# Substitutions in a minibinder against MPT83

Target, the cell surface glycolipoprotein MPT83 of Mycobacterium tuberculosis: CSSTKPVSQDTSPKPATSPAAPVTTAAMADPAADLIGRGCAQYAAQNPTGPGSVAGMAQDPVATAASNNPMLSTLTSALSGKLNPDVNLVDTLNGGEYTVFAPTNAAFDKLPAATIDQLKTDAKLLSSILTYHVIAGQASPSRIDGTHQTLQGADLTVIGARDDLMVNNAGLVCGGVHTANATVYMIDTVLMPPAQ

Starting design, a 94-residue minibinder: SVRRLFRRFRRILRKYFGEEDKDWHYRLFRILEWIAEAGEARKAKRDAYPMMKYNLQHKGGSKEDNEEVRRILEETPDGPLVEFFRLVLRYLRQ

Structure prediction before any mutation:
């Protein structure tokens, strides 16, 4: 990967302790450069290395990266057909460029048990909820503010900055987490689509 | 006046939202106050409506009450917008 890398037309300084790869793609940039959120320190402490770490998630497509993050195991089950066999979004999410609002396991724990039971059998509802967490295109923290149309079709609104970000009624846990194809914002509440 | 606009807004808050919603609304209006204090009153108004609409929709908010929220925000002048948000924040902590 060090042999014939396209060189940026704008010269960027390279902080060089690594000999292998000079010009950055998203996979070669500092994976922690965009991290925001008061939960980032705890996440990094609990996942200092491995595929679920900040650096590890940057190496994998988003659904794969989420599957390696212990804070996102319920989300991964919901995405991959384990919660509901009729709902599997892994190939969709790994195959495009997205921003993903990723509810943590603690966010899912706030849902009533009856709601979780419903998702196990209601594929339309589960797909609607999951696609409501996804925006086309990667949005860094400097670009995520404002109202965005989700893949579900309805809008969501992001306000605030840095550690005080809200996504609808959800607070940020740790966002700006890069994967190979998506930027992830871990949130403390499952986003429910508005009534049609 | 700002107090009249706040009283119209308070009616909607009382109608749809209880104690379980106060922490979320407090976080929301604290952020909106900071945006307005930073001189971005148009941004604060622009963001406030879709956030309130989202929460009203989940509480069964009528079209009329959604429109009333939009009107209140549009009718609140940019200068006193911080005062409007502070009245809302004070109400949420009662």
């Amino acid at each position: 990967c060090s042999s014939t890398k396209p060189v940026s037309q704008d010269t960027s300084p390279k902080p060089a302790t690594s000999p292998a790869a000079p010009v950055t793609t998203a996979a070669m940039a500092d994976p922690a450069a965009d991290l925001i959120g008061r939960g980032c320190a705890q996440y990094a402490a609990q996942n200092p290395t491995g595929p679920g770490s900040v650096a590890g998630m940057a190496q994998d497509p988003v659904a794969t990266a989420a599957s390696n993050n212990p804070m996102l195991s319920t989300l991964t089950s919901a995405l991959s057909g384990k919660l509901n066999p009729d709902v599997n979004l892994v190939d969709t999410l790994n195959g495009g460029e997205y921003t993903v609002f990723a509810p943590t396991n603690a966010a899912f724990d706030k849902l009533p048990a009856a709601t979780i039971d419903q998702l196990k059998t209601d594929a339309k509802l589960l797909s609607s909820i999951l696609t409501y967490h996804v925006i086309a295109g990667q949005a860094s923290p400097s670009r995520i503010d404002g109202t965005h149309q989700t893949l579900q079709g309805a809008d969501l609104t992001v306000i605030g900055a840095r550690d005080d970000l809200m996504v609808n009624n959800a607070g940020l846990v740790c966002g700006g987490v890069h994967t190979a194809n998506a930027t992830v914002y871990m949130i403390d509440t499952v986003l429910m689509p508005p009534a049609q | 006046s700002v107090r009249r606009l706040f009283r119209r807004f308070r009616r909607i808050l009382r109608k749809y939202f209880g104690e379980e919603d106060k922490d979320w609304h407090y976080r929301l209006f604290r952020i909106l106050e900071w945006i307005a204090e930073a001189g971005e009153a148009r941004k604060a108004k622009r963001d406030a409506y879709p956030m309130m609409k989202y929460n009203l929709q989940h509480k069964g908010g009528s079209k009329e009450d959604n429109e009333e929220v939009r009107r209140i925000l549009e009718e609140t002048p940019d200068g006193p917008l911080v005062e409007f948000f502070r009245l809302v924040l004070r109400y949420l902590r009662q």

The target site combines strand residues Thr157, Ile159 and Met166 with helical Tyr132 and loop residues including Asp145, Asp164, Asn168, Asn169, Met192 and Pro194. The binder faces it with helices 2 and 3. All structures and binding outcomes here are computed, not measured. Each trial starts from the best design so far, called the reference.

## Trial 1

Problem: What does p.Trp24Met do in binder helix 2?

Solution: Predicted affinity rises, and the variant becomes the reference. Trp24 lies against target Met166, Asn168 and Asn169, hydrogen bonding to the backbone of both asparagines. Met24 retains only the packing with Met166 and Asn169, but binder Leu28 now reaches target Met166, and binder Ile31 reaches target Gly160 and Asp164. The slimmer, flexible side chain may let the helix settle more snugly.

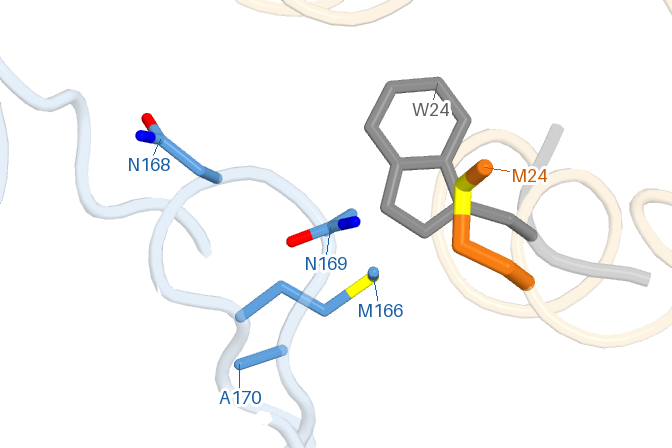
The p.Trp24Met substitution, with the old side chain gray, the new one orange, and target Met166, Asn168 and Asn169 blue. Dashes in these pictures mark polar contacts in a single prediction; the text goes by what most predictions agree on, which may be fewer bonds.

## Trial 2

Problem: How does the binder fare with p.Pro50Asn + p.Met51Leu in helix 3?

Solution: The pair raises predicted affinity and is carried forward. Binder position 50 only grazes target Thr147 and Thr157 with either residue, and Leu51 keeps methionine's target partners, Thr157, Ile159 and Asn168. Elsewhere, binder Trp34 trades target Ala161 for Asp164, while binder Ile31 and Tyr54 lose target Leu165 and Asn169, respectively. Removing proline may steady the helix, or leucine may fit better; the two effects cannot be separated.

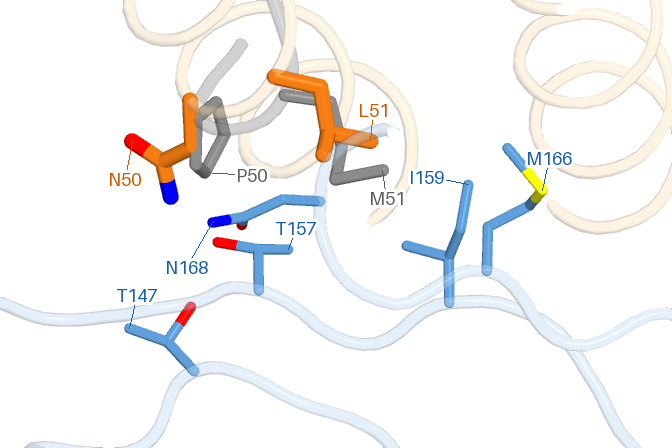
The p.Pro50Asn + p.Met51Leu substitutions beside target Thr147, Thr157, Ile159 and Asn168.

## Trial 3

Problem: What follows from p.Leu51Gln + p.His58Leu, both in helix 3?

Solution: Predicted affinity falls, so the reference stands. Gln51 still meets target Ile159 and Asn168 and adds a hydrogen bond to the Thr157 backbone. Leu58 loses histidine's bond to the target Met192 backbone and only brushes that loop. Placing a polar amide against hydrophobic Ile159 may cost more than the new bond repays, though this trial alone cannot assign the loss.

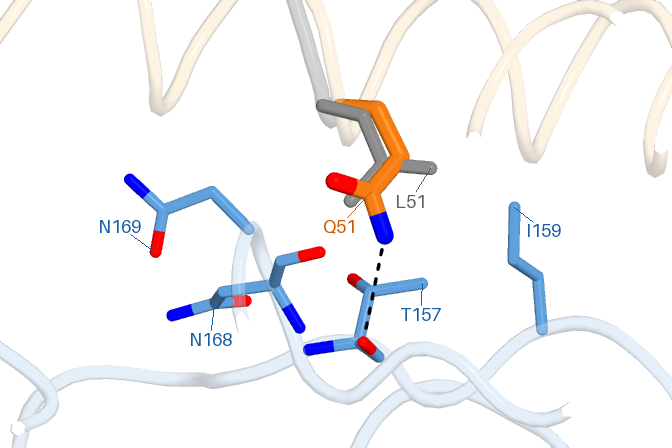
The p.Leu51Gln substitution beside target Thr157, Ile159 and Asn168.

## Trial 4

Problem: What is the effect of p.Leu28Met + p.Asn66Ile, in helices 2 and 4?

Solution: Predicted affinity rises slightly, and both substitutions enter the reference. Leu28 rests on target Met166, whereas Met28 only skims Ile159 and Met166. Binder position 66 has no lasting target contact before or after. The contacts do not explain this small gain.

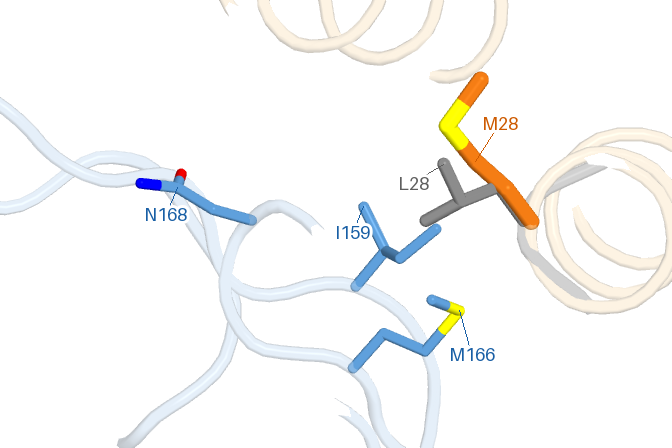
The p.Leu28Met substitution near target Ile159, Met166 and Asn168.

## Trial 5

Problem: How does p.Asp47Trp + p.His58Trp in helix 3 compare with the reference?

Solution: Predicted affinity is about the same, and neither is kept. Trp47 removes a negative charge near target Asp145 and extends its packing from Ile159 to Asp145, Gly146 and Thr157. Trp58 bonds to the backbone of target Pro193 instead of Met192. Binder Arg27 gains a salt bridge to target Asp164 but approaches target Arg38. Losses, including the bridge from binder Lys43 to target Asp145, may offset the added packing.

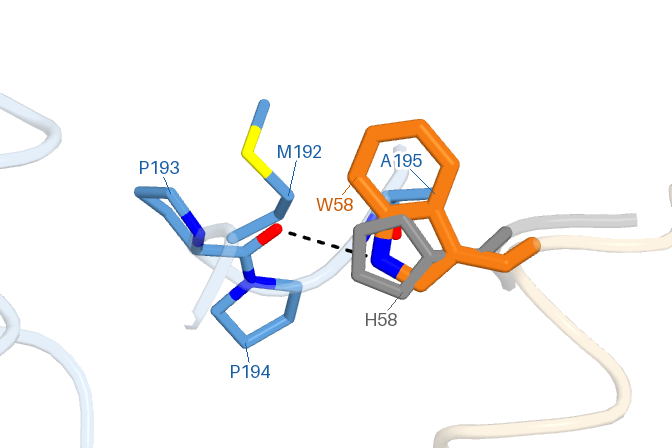
The p.His58Trp substitution beside target Met192, Pro193, Pro194 and Ala195.

## Trial 6

Problem: What happens with p.Trp34Arg + p.Asn50Val, in helices 2 and 3?

Solution: Predicted affinity holds roughly steady, leaving the reference in place. Arg34 preserves tryptophan's contact with target Asp164 and adds a salt bridge, while Val50 remains marginal to the interface. Binder Tyr54 loses target Tyr132, and binder His58 loses its backbone bond to target Met192, which may cancel any benefit of pairing charges.

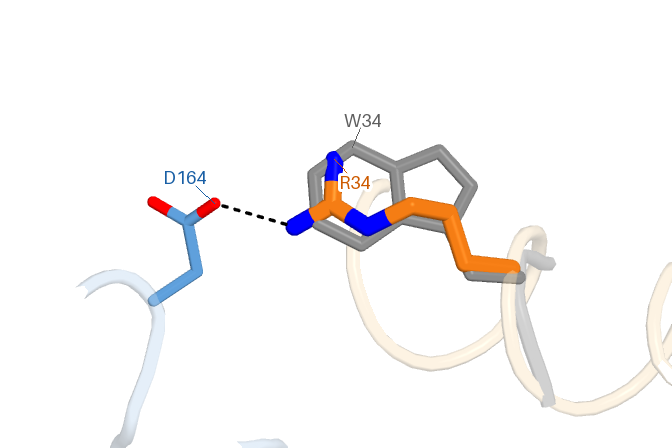
The p.Trp34Arg substitution beside target Asp164.

## Trial 7

Problem: What does p.Leu51Thr do in helix 3?

Solution: Predicted affinity falls, and Leu51 stays. Threonine still touches target Thr157 and Ile159 but no longer reaches Asn168. Shorter, more polar and less suited to a helix, it probably fills this spot less well. Together with the glutamine variant, this suggests a preference for a hydrophobic side chain of sufficient reach.

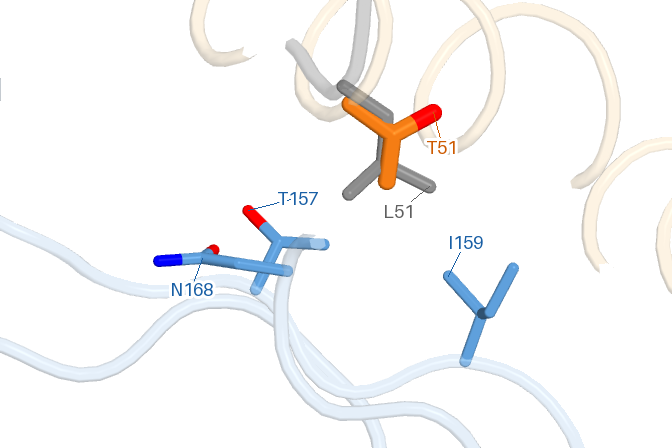
The p.Leu51Thr substitution with target Thr157, Ile159 and Asn168.

## Trial 8

Problem: How does the design respond to p.Tyr54Ser in helix 3?

Solution: There is a fall in predicted affinity, so the reference keeps tyrosine. Tyr54 spans target Tyr132, Asn168 and Pro194 and hydrogen bonds to the Met192 backbone. Ser54 makes only a glancing contact with Asn168, and binder Trp34 and His58 also lose packing. Serine offers a hydroxyl but apparently lacks the length and surface to replace the ring.

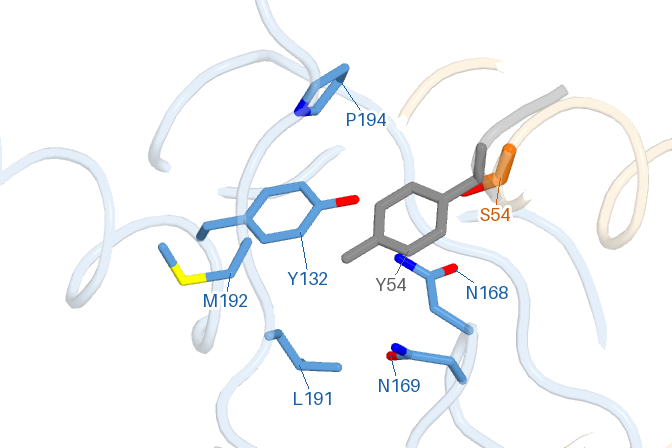
The p.Tyr54Ser substitution among target Tyr132, Asn168, Met192 and Pro194.

## Trial 9

Problem: What results from p.Asp47Tyr + p.His58Leu in helix 3?

Solution: Predicted affinity hardly moves, and the pair is set aside. Tyr47 replaces charge repulsion at target Asp145 with a hydrogen bond and adds packing with Gly146 and Thr157. However, binder Lys43 loses its salt bridge to that aspartate, and Leu58 cannot make histidine's bond to target Met192. Gains and losses may balance.

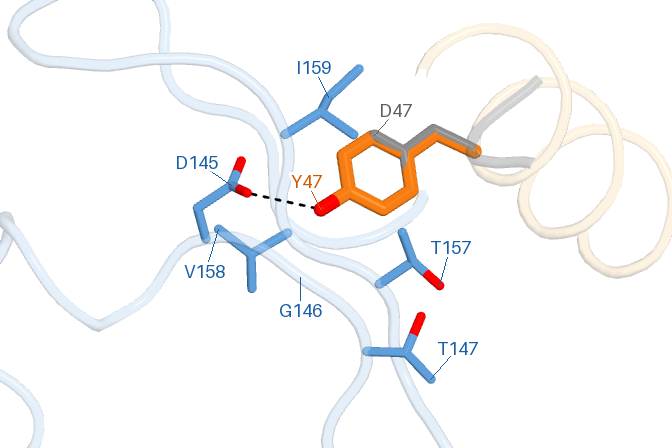
The p.Asp47Tyr substitution beside target Asp145, Gly146, Thr157 and Ile159.

## Trial 10

Problem: What does p.Trp34Arg in helix 2 do alone?

Solution: It leaves predicted affinity essentially unchanged and is not adopted. Packing against target Asp164 gives way to a salt bridge, and binder Tyr54 gains packing with target Met192. A charge pair must compete with water, which may explain why it offers no clear advantage over the ring.

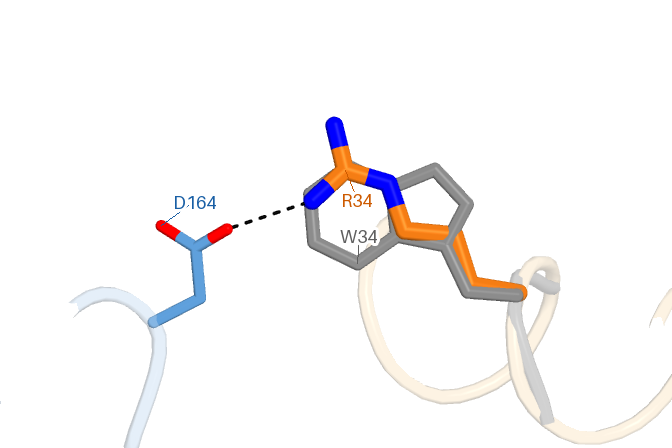
The p.Trp34Arg substitution with target Asp164.

## Trial 11

Problem: How does p.Leu51Thr + p.Tyr54Asn in helix 3 fare?

Solution: Predicted affinity falls sharply, and the reference is retained. Thr51 again loses target Asn168. Asn54 hydrogen bonds to target Thr157 and Asn168 and touches Leu156, but gives up tyrosine's contacts with Tyr132, Met192 and Pro194. Binder His58 also loses its backbone bond. New polar contacts seem a poor exchange for the packing of two larger side chains.

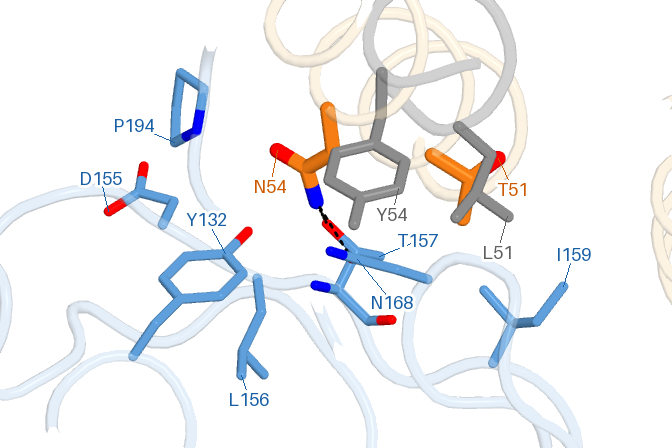
The p.Leu51Thr + p.Tyr54Asn substitutions among target Tyr132, Thr157, Ile159, Asn168 and Pro194.

## Trial 12

Problem: What is the effect of p.His58Leu alone in helix 3?

Solution: Predicted affinity stays about level, and His58 remains. Leucine touches target Met192 but loses the backbone bond and Pro194, which binder Gln57 now contacts. That bond appears dispensable, pointing to Gln51 as the likelier cause of the fall in trial 3.

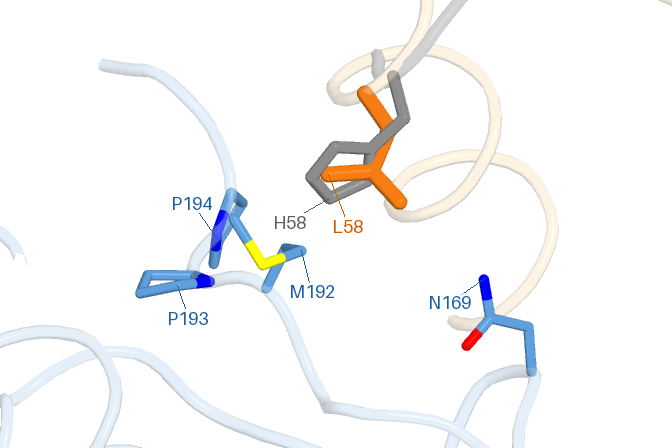
The p.His58Leu substitution near target Asn169, Met192, Pro193 and Pro194.

## Trial 13

Problem: What follows from p.Ala38Gly + p.Phe85Leu, in helices 2 and 5?

Solution: Predicted affinity falls, and both are dropped. Neither position contacts the target consistently before or after, so the contacts give no explanation. Glycine may loosen its helix, or the smaller leucine may weaken the binder's internal packing.

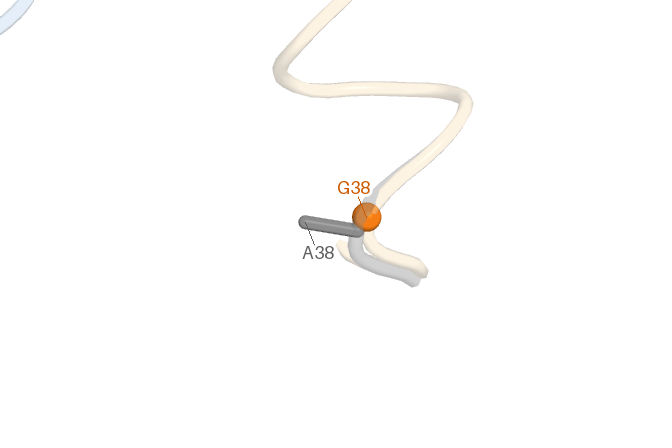
The p.Ala38Gly substitution, with no target residue close enough to draw.

## Trial 14

Problem: What does p.Asp47Tyr in helix 3 do by itself?

Solution: Predicted affinity is little changed, so the reference stands. Tyr47 keeps aspartate's contact with target Ile159, adds Gly146 and Thr157, and hydrogen bonds to Asp145. As with the other aromatic variants here, extra contact brings no clear gain, suggesting that the original like-charge pairing costs little.

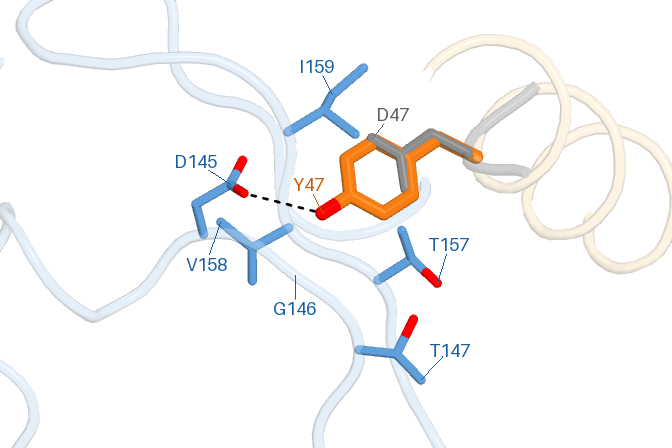
The p.Asp47Tyr substitution with target Asp145, Gly146, Thr157 and Ile159.

## The final design and what the target favors

The best design is the reference from trial 4, carrying p.Trp24Met + p.Leu28Met + p.Pro50Asn + p.Met51Leu + p.Asn66Ile. Its predicted affinity is far above that of the start, and its interface is modelled with confidence.

Final sequence: SVRRLFRRFRRILRKYFGEEDKDMHYRMFRILEWIAEAGEARKAKRDAYNLMKYNLQHKGGSKEDIEEVRRILEETPDGPLVEFFRLVLRYLRQ

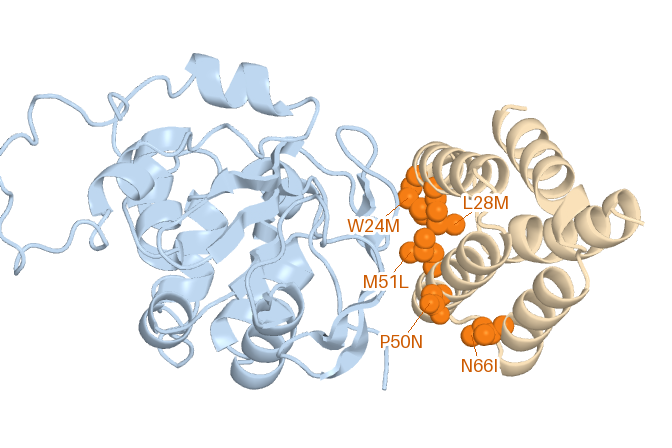
The final complex, with the target pale blue, the binder pale orange, and side chains that differ from the start as orange spheres.

The predictions favor an interface carried by binder positions 51 and 54: a hydrophobic leucine against target Thr157, Ile159 and Asn168, and a tyrosine reaching target Tyr132, Met192 and Pro194. On helix 2, they favor methionine over tryptophan at position 24, with binder Ile31 covering target Ile159 and Met166.

Binder positions 34, 47 and 58 tolerate the alternatives tried, with no clear predicted reward for added salt bridges or aromatic bulk. The predictions argue against polar replacements at 51, small polar residues at 54 even when they add hydrogen bonds, and the combination of Gly38 and Leu85 away from the interface.